# Antibody Fv variants against the calponin-homology domain of plastin-3

A phenylalanine in a loop marks this site on a calponin-homology domain of human plastin-3, an actin-bundling protein. Nearby lie a short polar loop and helices that present a mixture of nonpolar and charged side chains.

Target sequence: LSPEELLLRWANFHLENSGWQKINNFSADIKDSKAYFHLLNQIAPKGQKEGEPRIDINMSGFNETDDLKRAESMLQQADKLGCRQFVTPADVVSGNPKLNLAFVANLFNKYP

Starting Fv: VH: QVQLVQSGAEVKKPGASVKVSCKASGYTFTLLMLNWMRQAPGQGLEWMGWILPIISGATYADKFQGRVTFTLDTSISTAYMELSRLRSDDTAVYYCARLLQGSTDPAYWGQGTLVTVSS VL: DVVMTQSPLSLPVTLGQPASISCRSSQSLRDPLGINRLHWYLQKPGQSPQLLIYLASNRASGVPDRFSGSGSGTDFTLKISRVEAEDVGVYYCMQDAGLLDTFGQGTKLEIK

Predicted complex (target, then binder):
């Protein structure tokens, strides 16, 4: 099972539970940051288990019309999870497949 | 600061395998994207693939698919490149590197490991 | 695979004169934001490669301003305004726009 296939299955599990559409890649399909907002909101700890922190994802940036500003807002939310690594806003909007794969891998590693 | 220190030179016979190590320090090992390159004497740089330690996931260049394996020992922050069924034209200096990760990160290269394949 | 083609492959230059190296990719490396994931490395004799120019036109830390990069899409140029003895070595362009990286063949710069 390739790393990309593993991560796509994981991400799509969360995206479906959030009511968002599935993605087929971590390149073209994540350029607008919208799937990422849903993924972050789904994986963020909710404070439901003993000792689990509550980390609230602010979804207000989802509606930002400028792609770079939306990506920056999304990465500010990833930073709350300690997961602002590998990508800049430009890397997200450009759909860089290697860097976005690494970004998602880090999310999976920390919040499986 | 990131440092990548590679194992020493090796001499191998055709048909054997070689395993080159790359020990990382000065950075969180799981946040590195480690690339492997080689350079035959008098020839250009050749990208062999990369590994993402965080999920032990590797991508290999087509030329090396089936002969090269990237592995890890995270307990000692070390990555390995193993090349099997060696031929004389596998004689090269092998490099590990953290290339650019995000637009602002610097690149770091190991010192290189000479592998000589001769009968 | 993205093929990177350098020209010339051998570049003898008189000290103090300018030098120019071309790199052409088989596919565009430019995204809609104008970012090109094309980099230039110099490998001096007996050394590991070192980054000179990243993202087509940005000088890496410590690189003298006589080095400049330009180009977009499929055509890129590295220029040295005045060649010095320390500039001897092999220059490589490299792209990392996708999951697979590729290097150009290299341009050997020599002082004649």
């Amino acid at each position: 099972l390739s790393p990309e296939e593993l991560l796509l299955r994981w991400a799509n599990f969360h995206l479906e539970n959030s009511g968002w559409q599935k993605i087929n890649n971590f390149s073209a399909d994540i350029k607008d940051s919208k799937a990422y907002f849903h993924l972050l909101n789904q994986i963020a700890p909710k404070g439901q288990k003993e000792g689990e922190p509550r980390i609230d994802i602010n979804m207000s940036g989802f509606n930002e019309t400028d792609d770079l500003k939306r990506a920056e807002s999304m990465l500010q939310q990833a930073d709350k999870l300690g997961c602002r690594q590998f990508v800049t806003p430009a890397d997200v909007v450009s759909g860089n497949p290697k860097l976005n794969l690494a970004f998602v891998a880090n999310l999976f590693n920390k919040y499986p | 600061q990131v440092q990548l220190v590679q194992s020493g030179a090796e001499v191998k016979k055709p048909g054997a395998s070689v395993k080159v190590s790359c020990k990382a320090s000065g950075y969180t090992f799981t946040l590195l994207m480690l690339n492997w390159m080689r350079q035959a004497p008098g020839q250009g740089l050749e990208w062999m693939g990369w590994i993402l330690p965080i999920i032990s996931g590797a991508t290999y260049a087509d030329k090396f698919q089936g002969r090269v394996t990237f592995t890890l020992d995270t307990s000692i922050s070390t990555a390995y490149m193993e090349l099997s069924r060696l031929r004389s034209d596998d004689t090269a200096v092998y490099y590990c590197a953290r290339l650019l990760q995000g637009s602002t990160d610097p690149a770091y290269w190991g010192q290189g490991t000479l592998v000589t394949v001769s009968s | 695979d993205v093929v990177m083609t350098q020209s010339p492959l051998s570049l003898p230059v008189t000290l103090g004169q300018p030098a120019s190296i071309s790199c052409r990719s088989s596919q565009s490396l430019r995204d809609p934001l104008g970012i090109n994931r094309l980099h230039w490395y110099l490998q001096k004799p007996g050394q590991s490669p070192q980054l000179l120019i990243y993202l087509a036109s940005n000088r890496a830390s410590g690189v003298p301003d006589r080095f400049s990069g330009s180009g977009s899409g499929t055509d890129f140029t590295l220029k040295i305004s005045r060649v010095e003895a320390e500039d001897v070595g092999v220059y490589y362009c490299m792209q990392d726009a996708g999951l697979l990286d590729t290097f150009g063949q290299g341009t050997k710069l020599e002082i004649k």

All structures and outcomes are computed rather than measured, with each mutation judged by its effect on a predicted interface. Numbering is sequential along each chain and follows no antibody scheme. Binder residues carry the prefix VH or VL, and residues without a prefix belong to the target.

In the starting model, VH L31 and VH M33 lie against F86, the loop phenylalanine, while CDR-H2 covers the helical surface around P3, A102 and A105. CDR-L1 meets A90, V93 and S94. Salt bridges join VL R37 to D91 and VL D101 to K98. This design is the initial running best.

## VL R37T/A97Y

The VL R37T/A97Y candidate is predicted to bind more weakly than the start and is set aside. Threonine in CDR-L1 cannot reproduce the arginine's salt bridge with D91, and tyrosine adds a large ring in CDR-L3 where alanine only grazes N96 and P97. The candidate cannot be placed reliably on the target, so its contacts are unknown, and either mutation could be responsible.

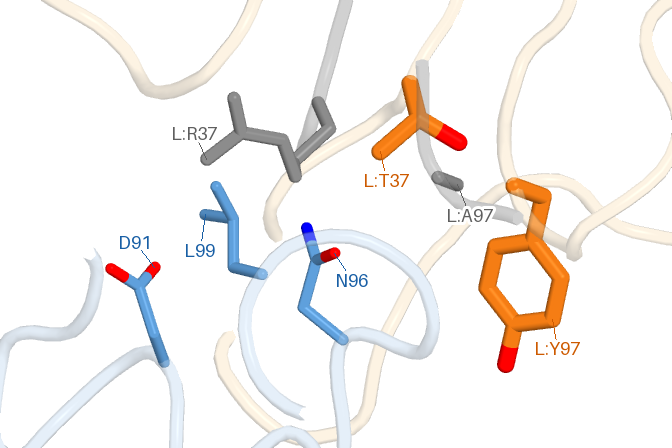
VL R37T/A97Y with D91, N96 and L99, showing old side chains in gray, new ones in orange and target residues in blue. These views use one predicted model apiece and draw its polar contacts as dashes; a bond that most other predictions lack is treated as absent in the text.

## VL D31L

With VL D31L, the modelled interface improves greatly, and the candidate becomes the running best. The CDR-L1 aspartate rests against S94, whereas leucine lies against N96. A plausible explanation is that leucine covers this uncharged stretch without the cost of stripping water from a carboxylate. The gain comes despite loss of the salt bridge between VL R37 and D91.

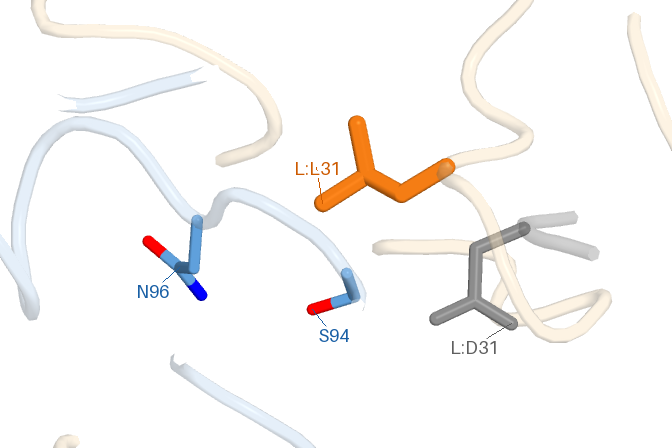
VL D31L beside target residues S94 and N96.

## VH M33F/VL P32G

Adding VH M33F/VL P32G gives a candidate predicted to bind more tightly, and both mutations are carried forward. In CDR-H1, phenylalanine keeps the methionine's contacts with K98 and A102 but gives up F86 and L99. In CDR-L1, proline's packing against S94 gives way to a hydrogen bond between the glycine and S94 backbones. Glycine offers flexibility and an amide hydrogen that proline lacks, which may permit this bond, although the contributions of the paired mutations are not separated. Meanwhile, VH W50 shifts from K98 to P3, VL L33 gains S94, and VL L99 gains E4.

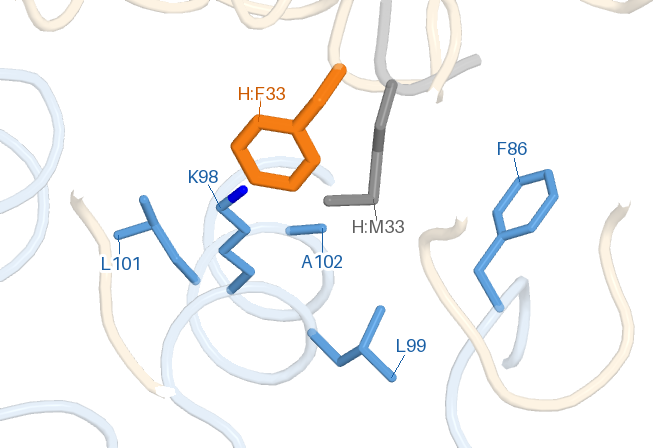
VH M33F with target residues F86, K98, L99, L101 and A102.

## VL L31D

The modelled interface deteriorates on the reversion VL L31D, so leucine stays. In the running best it touches both S94 and N96, while aspartate retains only S94. New contacts from VH T28 to F86 and from VH L31 to N106 do not compensate. Exchanges in both directions therefore support a preference for the nonpolar side chain here.

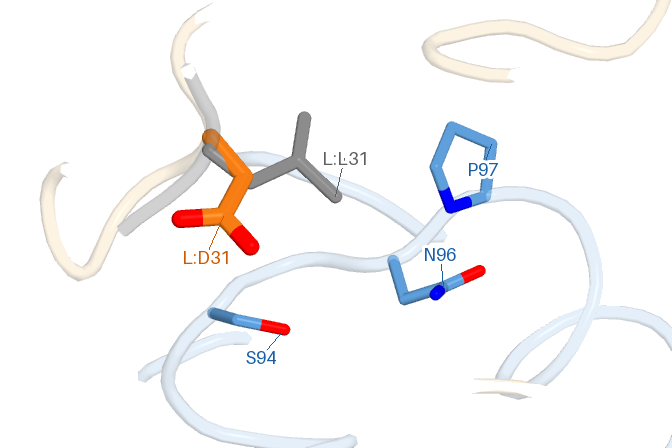
VL L31D with target residues S94, N96 and P97.

## VH I54L/VL L99I

Predicted binding is essentially unchanged by VH I54L/VL L99I, and neither mutation is kept. VH residue 54, in CDR-H2, trades A105 and N109 for F86 while holding N106. VL residue 99, in CDR-L3, retains P97 but loses E4 and K98, and VH W50 picks up the lysine. Both swaps preserve size and hydrophobicity, and together they appear to redistribute packing without a net benefit.

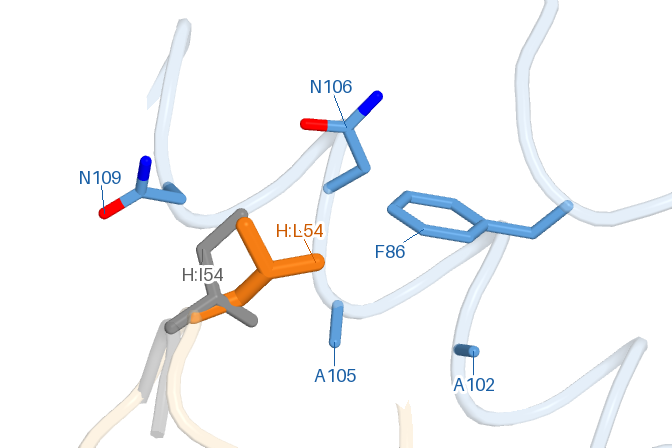
VH I54L with target residues F86, A102, A105, N106 and N109.

## VL G32A

VL G32A leaves the modelled interface about as good as before, and glycine is retained. Alanine preserves the main-chain hydrogen bond to S94 and adds packing against that serine, while VH L31 loses F86. The site evidently has room for a methyl group, and the bond does not depend on glycine's unusual flexibility.

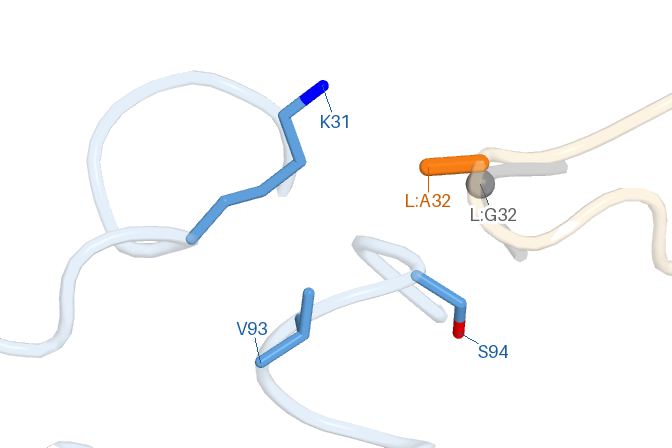
VL G32A near target residues K31, V93 and S94.

## VH I55L/VL L33N

Weaker binding is predicted for VH I55L/VL L33N, which is not carried forward. In CDR-H2, the new leucine keeps A105 and F108 but exchanges P3 for L7. In CDR-L1, asparagine holds only S94, losing the leucine's contacts with A90 and V93. A polar amide is probably a poor partner for that nonpolar helical patch. The heavy-chain mutation may also contribute, and the adjacent VH I54 loses N109.

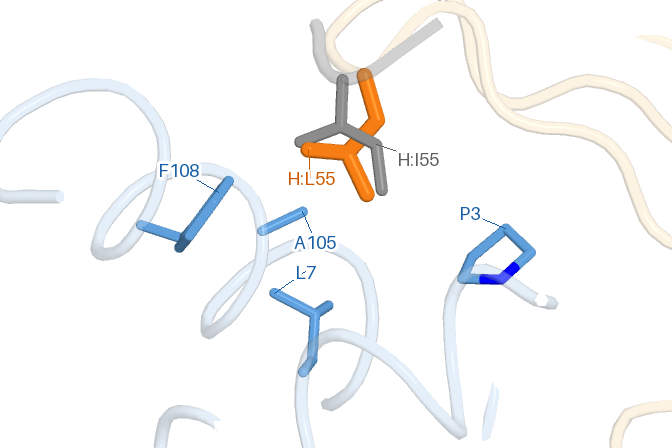
VH I55L with target residues P3, L7, A105 and F108.

## VH L31G/VL L31D

The VH L31G/VL L31D candidate is predicted to bind about as tightly as the running best, which stays in place. Glycine in CDR-H1 gives up most of the contact with F86, and the light-chain aspartate again loses N96. Because VL L31D alone is unfavorable in this same background, the even result suggests that removing the heavy-chain leucine offsets its cost.

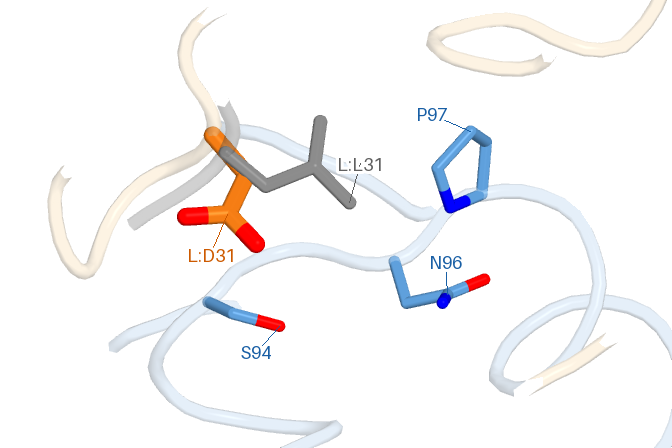
VL L31D alongside target residues S94, N96 and P97.

## VL R37Y

With VL R37Y, the modelled interface deteriorates, and arginine is kept. In the running best this CDR-L1 arginine only brushes N96. Tyrosine packs against that residue and forms hydrogen bonds to D91 and S94, so its own contacts do not explain the result. The ring may disturb its surroundings, since VL L33 moves from S94 to L68 and VL L99 loses E4. Loss of a positive charge near D91 could also matter.

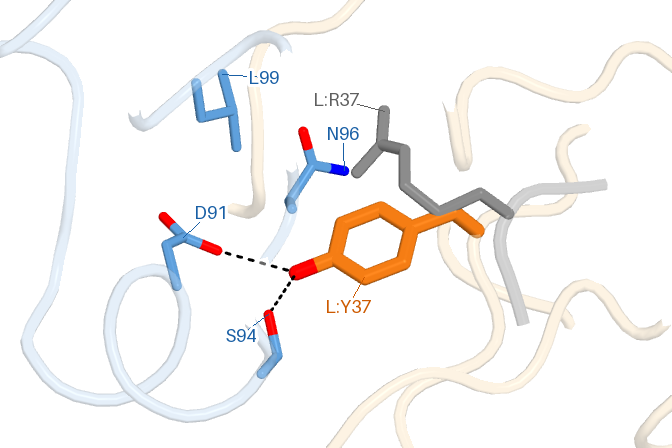
VL R37Y with target residues D91, S94, N96 and L99.

## VH G102F

VH G102F makes no appreciable difference to predicted binding and is not adopted. The CDR-H3 glycine scarcely reaches target L99, whereas phenylalanine lies against F86, V87 and L99. At the same time, VH L31 shifts from F86 to A102 and VL L33 loses S94. There is space for an aromatic ring, but its contacts may merely replace those lost elsewhere.

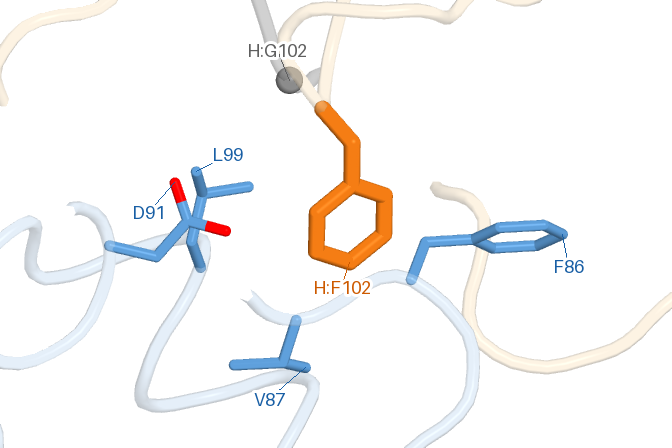
VH G102F with target residues F86, V87, D91 and L99.

## VH T59Y

The modelled interface holds level with VH T59Y, and threonine remains. Both side chains make only marginal contact with P3, suggesting that this CDR-H2 position is too peripheral for added bulk to help. Nearby packing rearranges without net effect: VH W50 moves from P3 to K98, and VH L52 takes over F86 from VH L31.

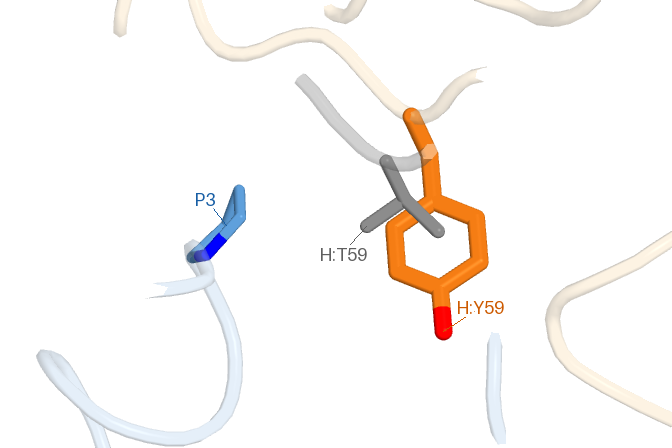
VH T59Y near target residue P3.

## VH F33E

Predicted affinity is about the same after VH F33E, so the running best keeps phenylalanine. The ring packs against K98 and A102, while glutamate makes only glancing contact with the lysine and forms no salt bridge. New contacts from VH W50 and VH L100 to K98 may compensate. This tolerance hints that VL P32G supplies much of the earlier joint gain, although no candidate tests that mutation alone.

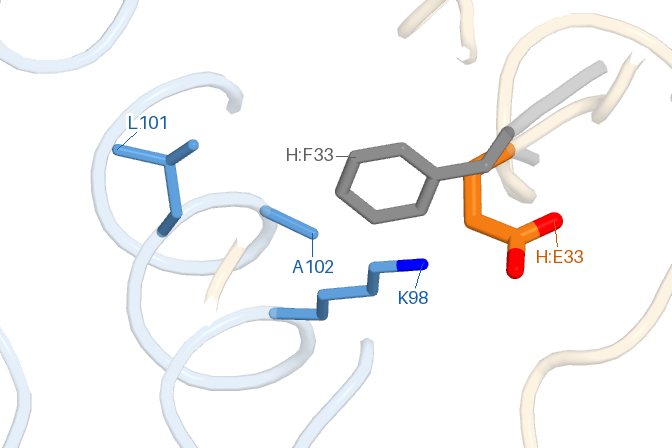
VH F33E with target residues K98, L101 and A102.

## VL A97V

VL A97V is neutral for predicted binding and is not retained. Like alanine, valine at this CDR-L3 position sits at the limit of contact with P97, so its extra methyl groups appear to cover little target surface. Elsewhere, VH Q101 gains a backbone hydrogen bond to N96 and VL L31 reaches P97, while VH F33 loses A102.

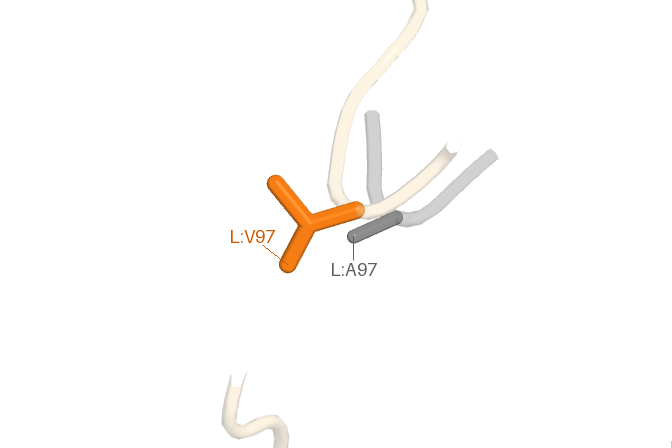
VL A97V, with no target residue close enough to be drawn.

## VH L31Q

The VH L31Q candidate is predicted to bind more tightly and becomes the running best. Leucine in CDR-H1 packs against F86, whereas glutamine has no persistent target partner. A polar residue may suit a partly exposed position and let neighboring loops settle differently. VH Q101 gains a backbone hydrogen bond to N96, but that bond also appears in candidates that do not improve, so the contacts explain the gain only in part.

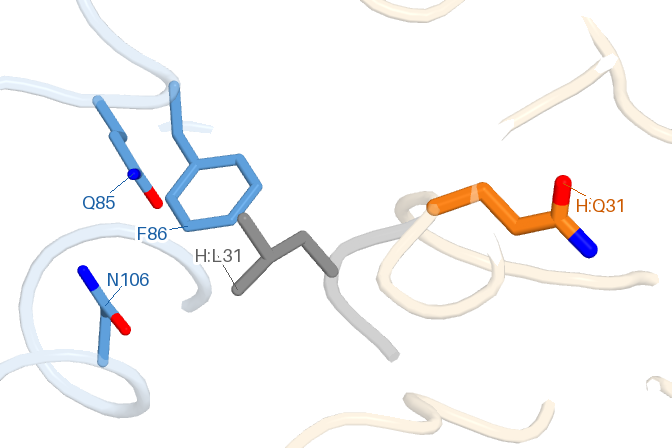
VH L31Q with target residues Q85, F86 and N106.

## VH Q31G

Little changes in predicted binding with VH Q31G, and glutamine is kept. Glycine only skims F86 and A102, and VH L52 gains contact with L101. Since the glutamine side chain is dispensable, the benefit at this position probably comes from removing leucine. That reading also fits the apparent compensation in VH L31G/VL L31D.

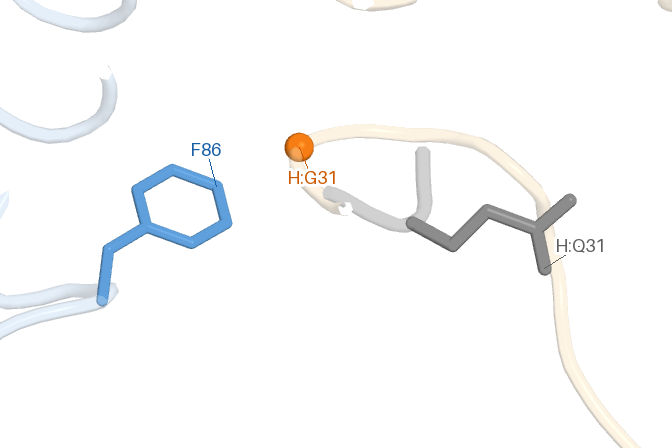
VH Q31G near target residue F86.

## VH I55Y

The modelled interface deteriorates with VH I55Y, leaving the running best unchanged. Isoleucine sits against P3 and A105, and tyrosine keeps these partners while extending to L7 and F108. The broader contact does not account for the outcome. One possibility is that this nonpolar surface between helices fits a compact aliphatic group better than a rigid ring bearing a hydroxyl.

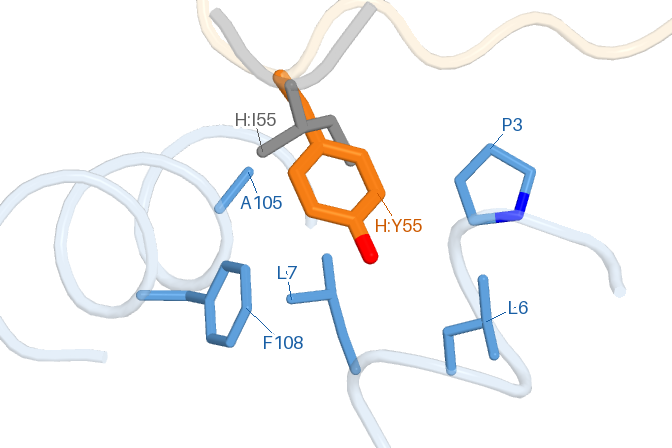
VH I55Y with target residues P3, L6, L7, A105 and F108.

## VL G32K

A candidate carrying VL G32K is predicted to bind more weakly and is set aside. Lysine preserves the backbone bond to S94, packs against it and forms a salt bridge with D67, but it also lies against the target's positively charged K31. Repulsion, along with the cost of confining a long side chain, may outweigh the new ion pair. The hydrogen bond from VH Q101 to N96 is also lost.

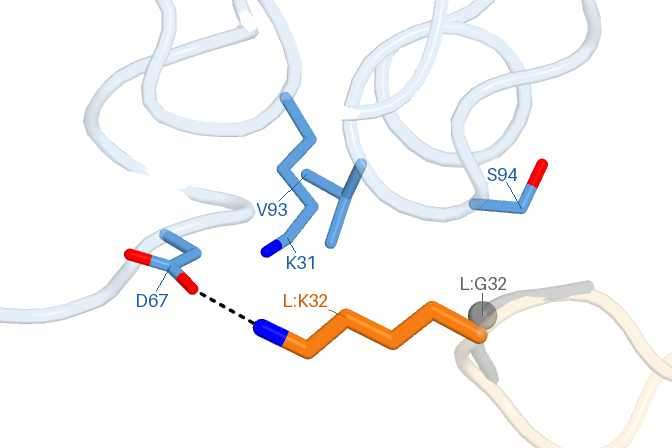
VL G32K with target residues K31, D67, V93 and S94.

## VH I55V/VL A97M

VH I55V/VL A97M weakens predicted binding, and neither mutation is retained. The shorter valine keeps A105 and meets F108 but loses P3, while methionine, like the alanine it replaces, hardly reaches P97. VH L52 shifts from A102 to L101, and VH Q101 loses its bond to N96. Reduced coverage of P3 is a possible cause, as with VH I55L, but a cost from the larger light-chain residue cannot be excluded.

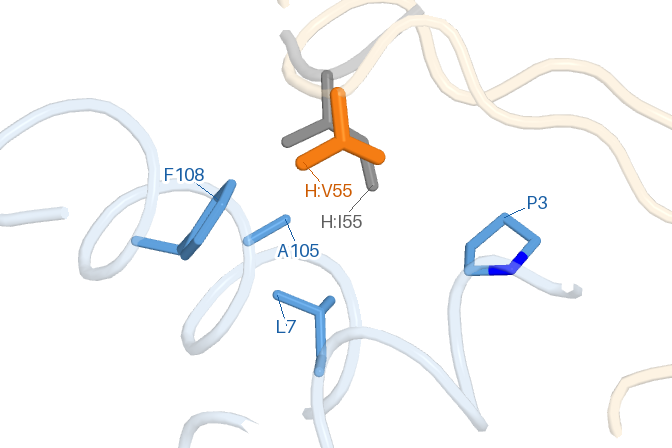
VH I55V with target residues P3, L7, A105 and F108.

## VL G32S

With VL G32S, predicted binding is comparable to that of the running best, and glycine stays. Serine maintains the backbone bond to S94, packs against it and adds a hydrogen bond to K31. A small neutral side chain thus seems acceptable beside the target lysine. The bond from VH Q101 to N96 disappears here too, so its loss alone is unlikely to explain the VL G32K result.

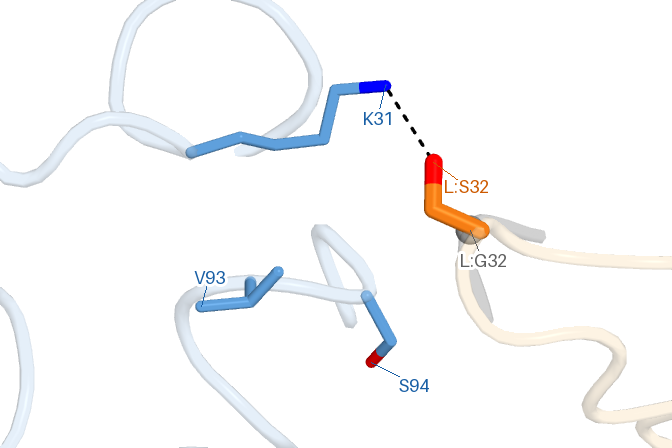
VL G32S with target residues K31, V93 and S94.

## VH L31Q/M33F with VL D31L/P32G

The best design overall carries VH L31Q/M33F and VL D31L/P32G. It is predicted to bind much more tightly than the start, and its interface is modelled with confidence.

Final Fv: VH: QVQLVQSGAEVKKPGASVKVSCKASGYTFTQLFLNWMRQAPGQGLEWMGWILPIISGATYADKFQGRVTFTLDTSISTAYMELSRLRSDDTAVYYCARLLQGSTDPAYWGQGTLVTVSS VL: DVVMTQSPLSLPVTLGQPASISCRSSQSLRLGLGINRLHWYLQKPGQSPQLLIYLASNRASGVPDRFSGSGSGTDFTLKISRVEAEDVGVYYCMQDAGLLDTFGQGTKLEIK

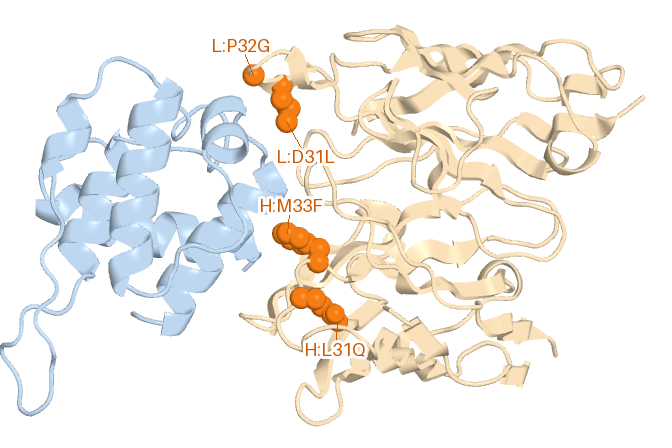
The whole final complex, with the target in pale blue, the binder in pale orange and side chains that differ from the start as orange spheres.

## What the predictions favor at this site

The clearest preferences lie in CDR-L1, facing the target from A90 to N96. The predictions favor leucine over aspartate at VL 31 and a small residue at VL 32, where glycine, alanine and serine all support the backbone bond to S94. VL L33 covers A90 and V93 and is probably best kept nonpolar, although that evidence comes from a paired mutation.

On the neighboring helices, the modelled interface is largely hydrophobic. VH F33, VH W50 and VH L52 together cover L101 and A102, while VH I55 spans P3 and A105, and every candidate replacing that isoleucine fares worse. VH L32 and VH I54 meet F86. In CDR-L3, VL L99 lies against E4, P97, K98 and L101, and VL D101 pairs with K98, a salt bridge whose contribution is untested. Glutamine or glycine appears preferable to leucine at VH 31, and VH 33 tolerates even glutamate.

The predictions argue against lysine at VL 32, next to the target's K31, and against tyrosine at VH 55 or VL 37. Added bulk at VH 59, VH 102 or VL 97 brings no computed advantage. Overall, they favor well-fitted nonpolar side chains and a backbone bond to S94 over larger residues that simply touch more of the target.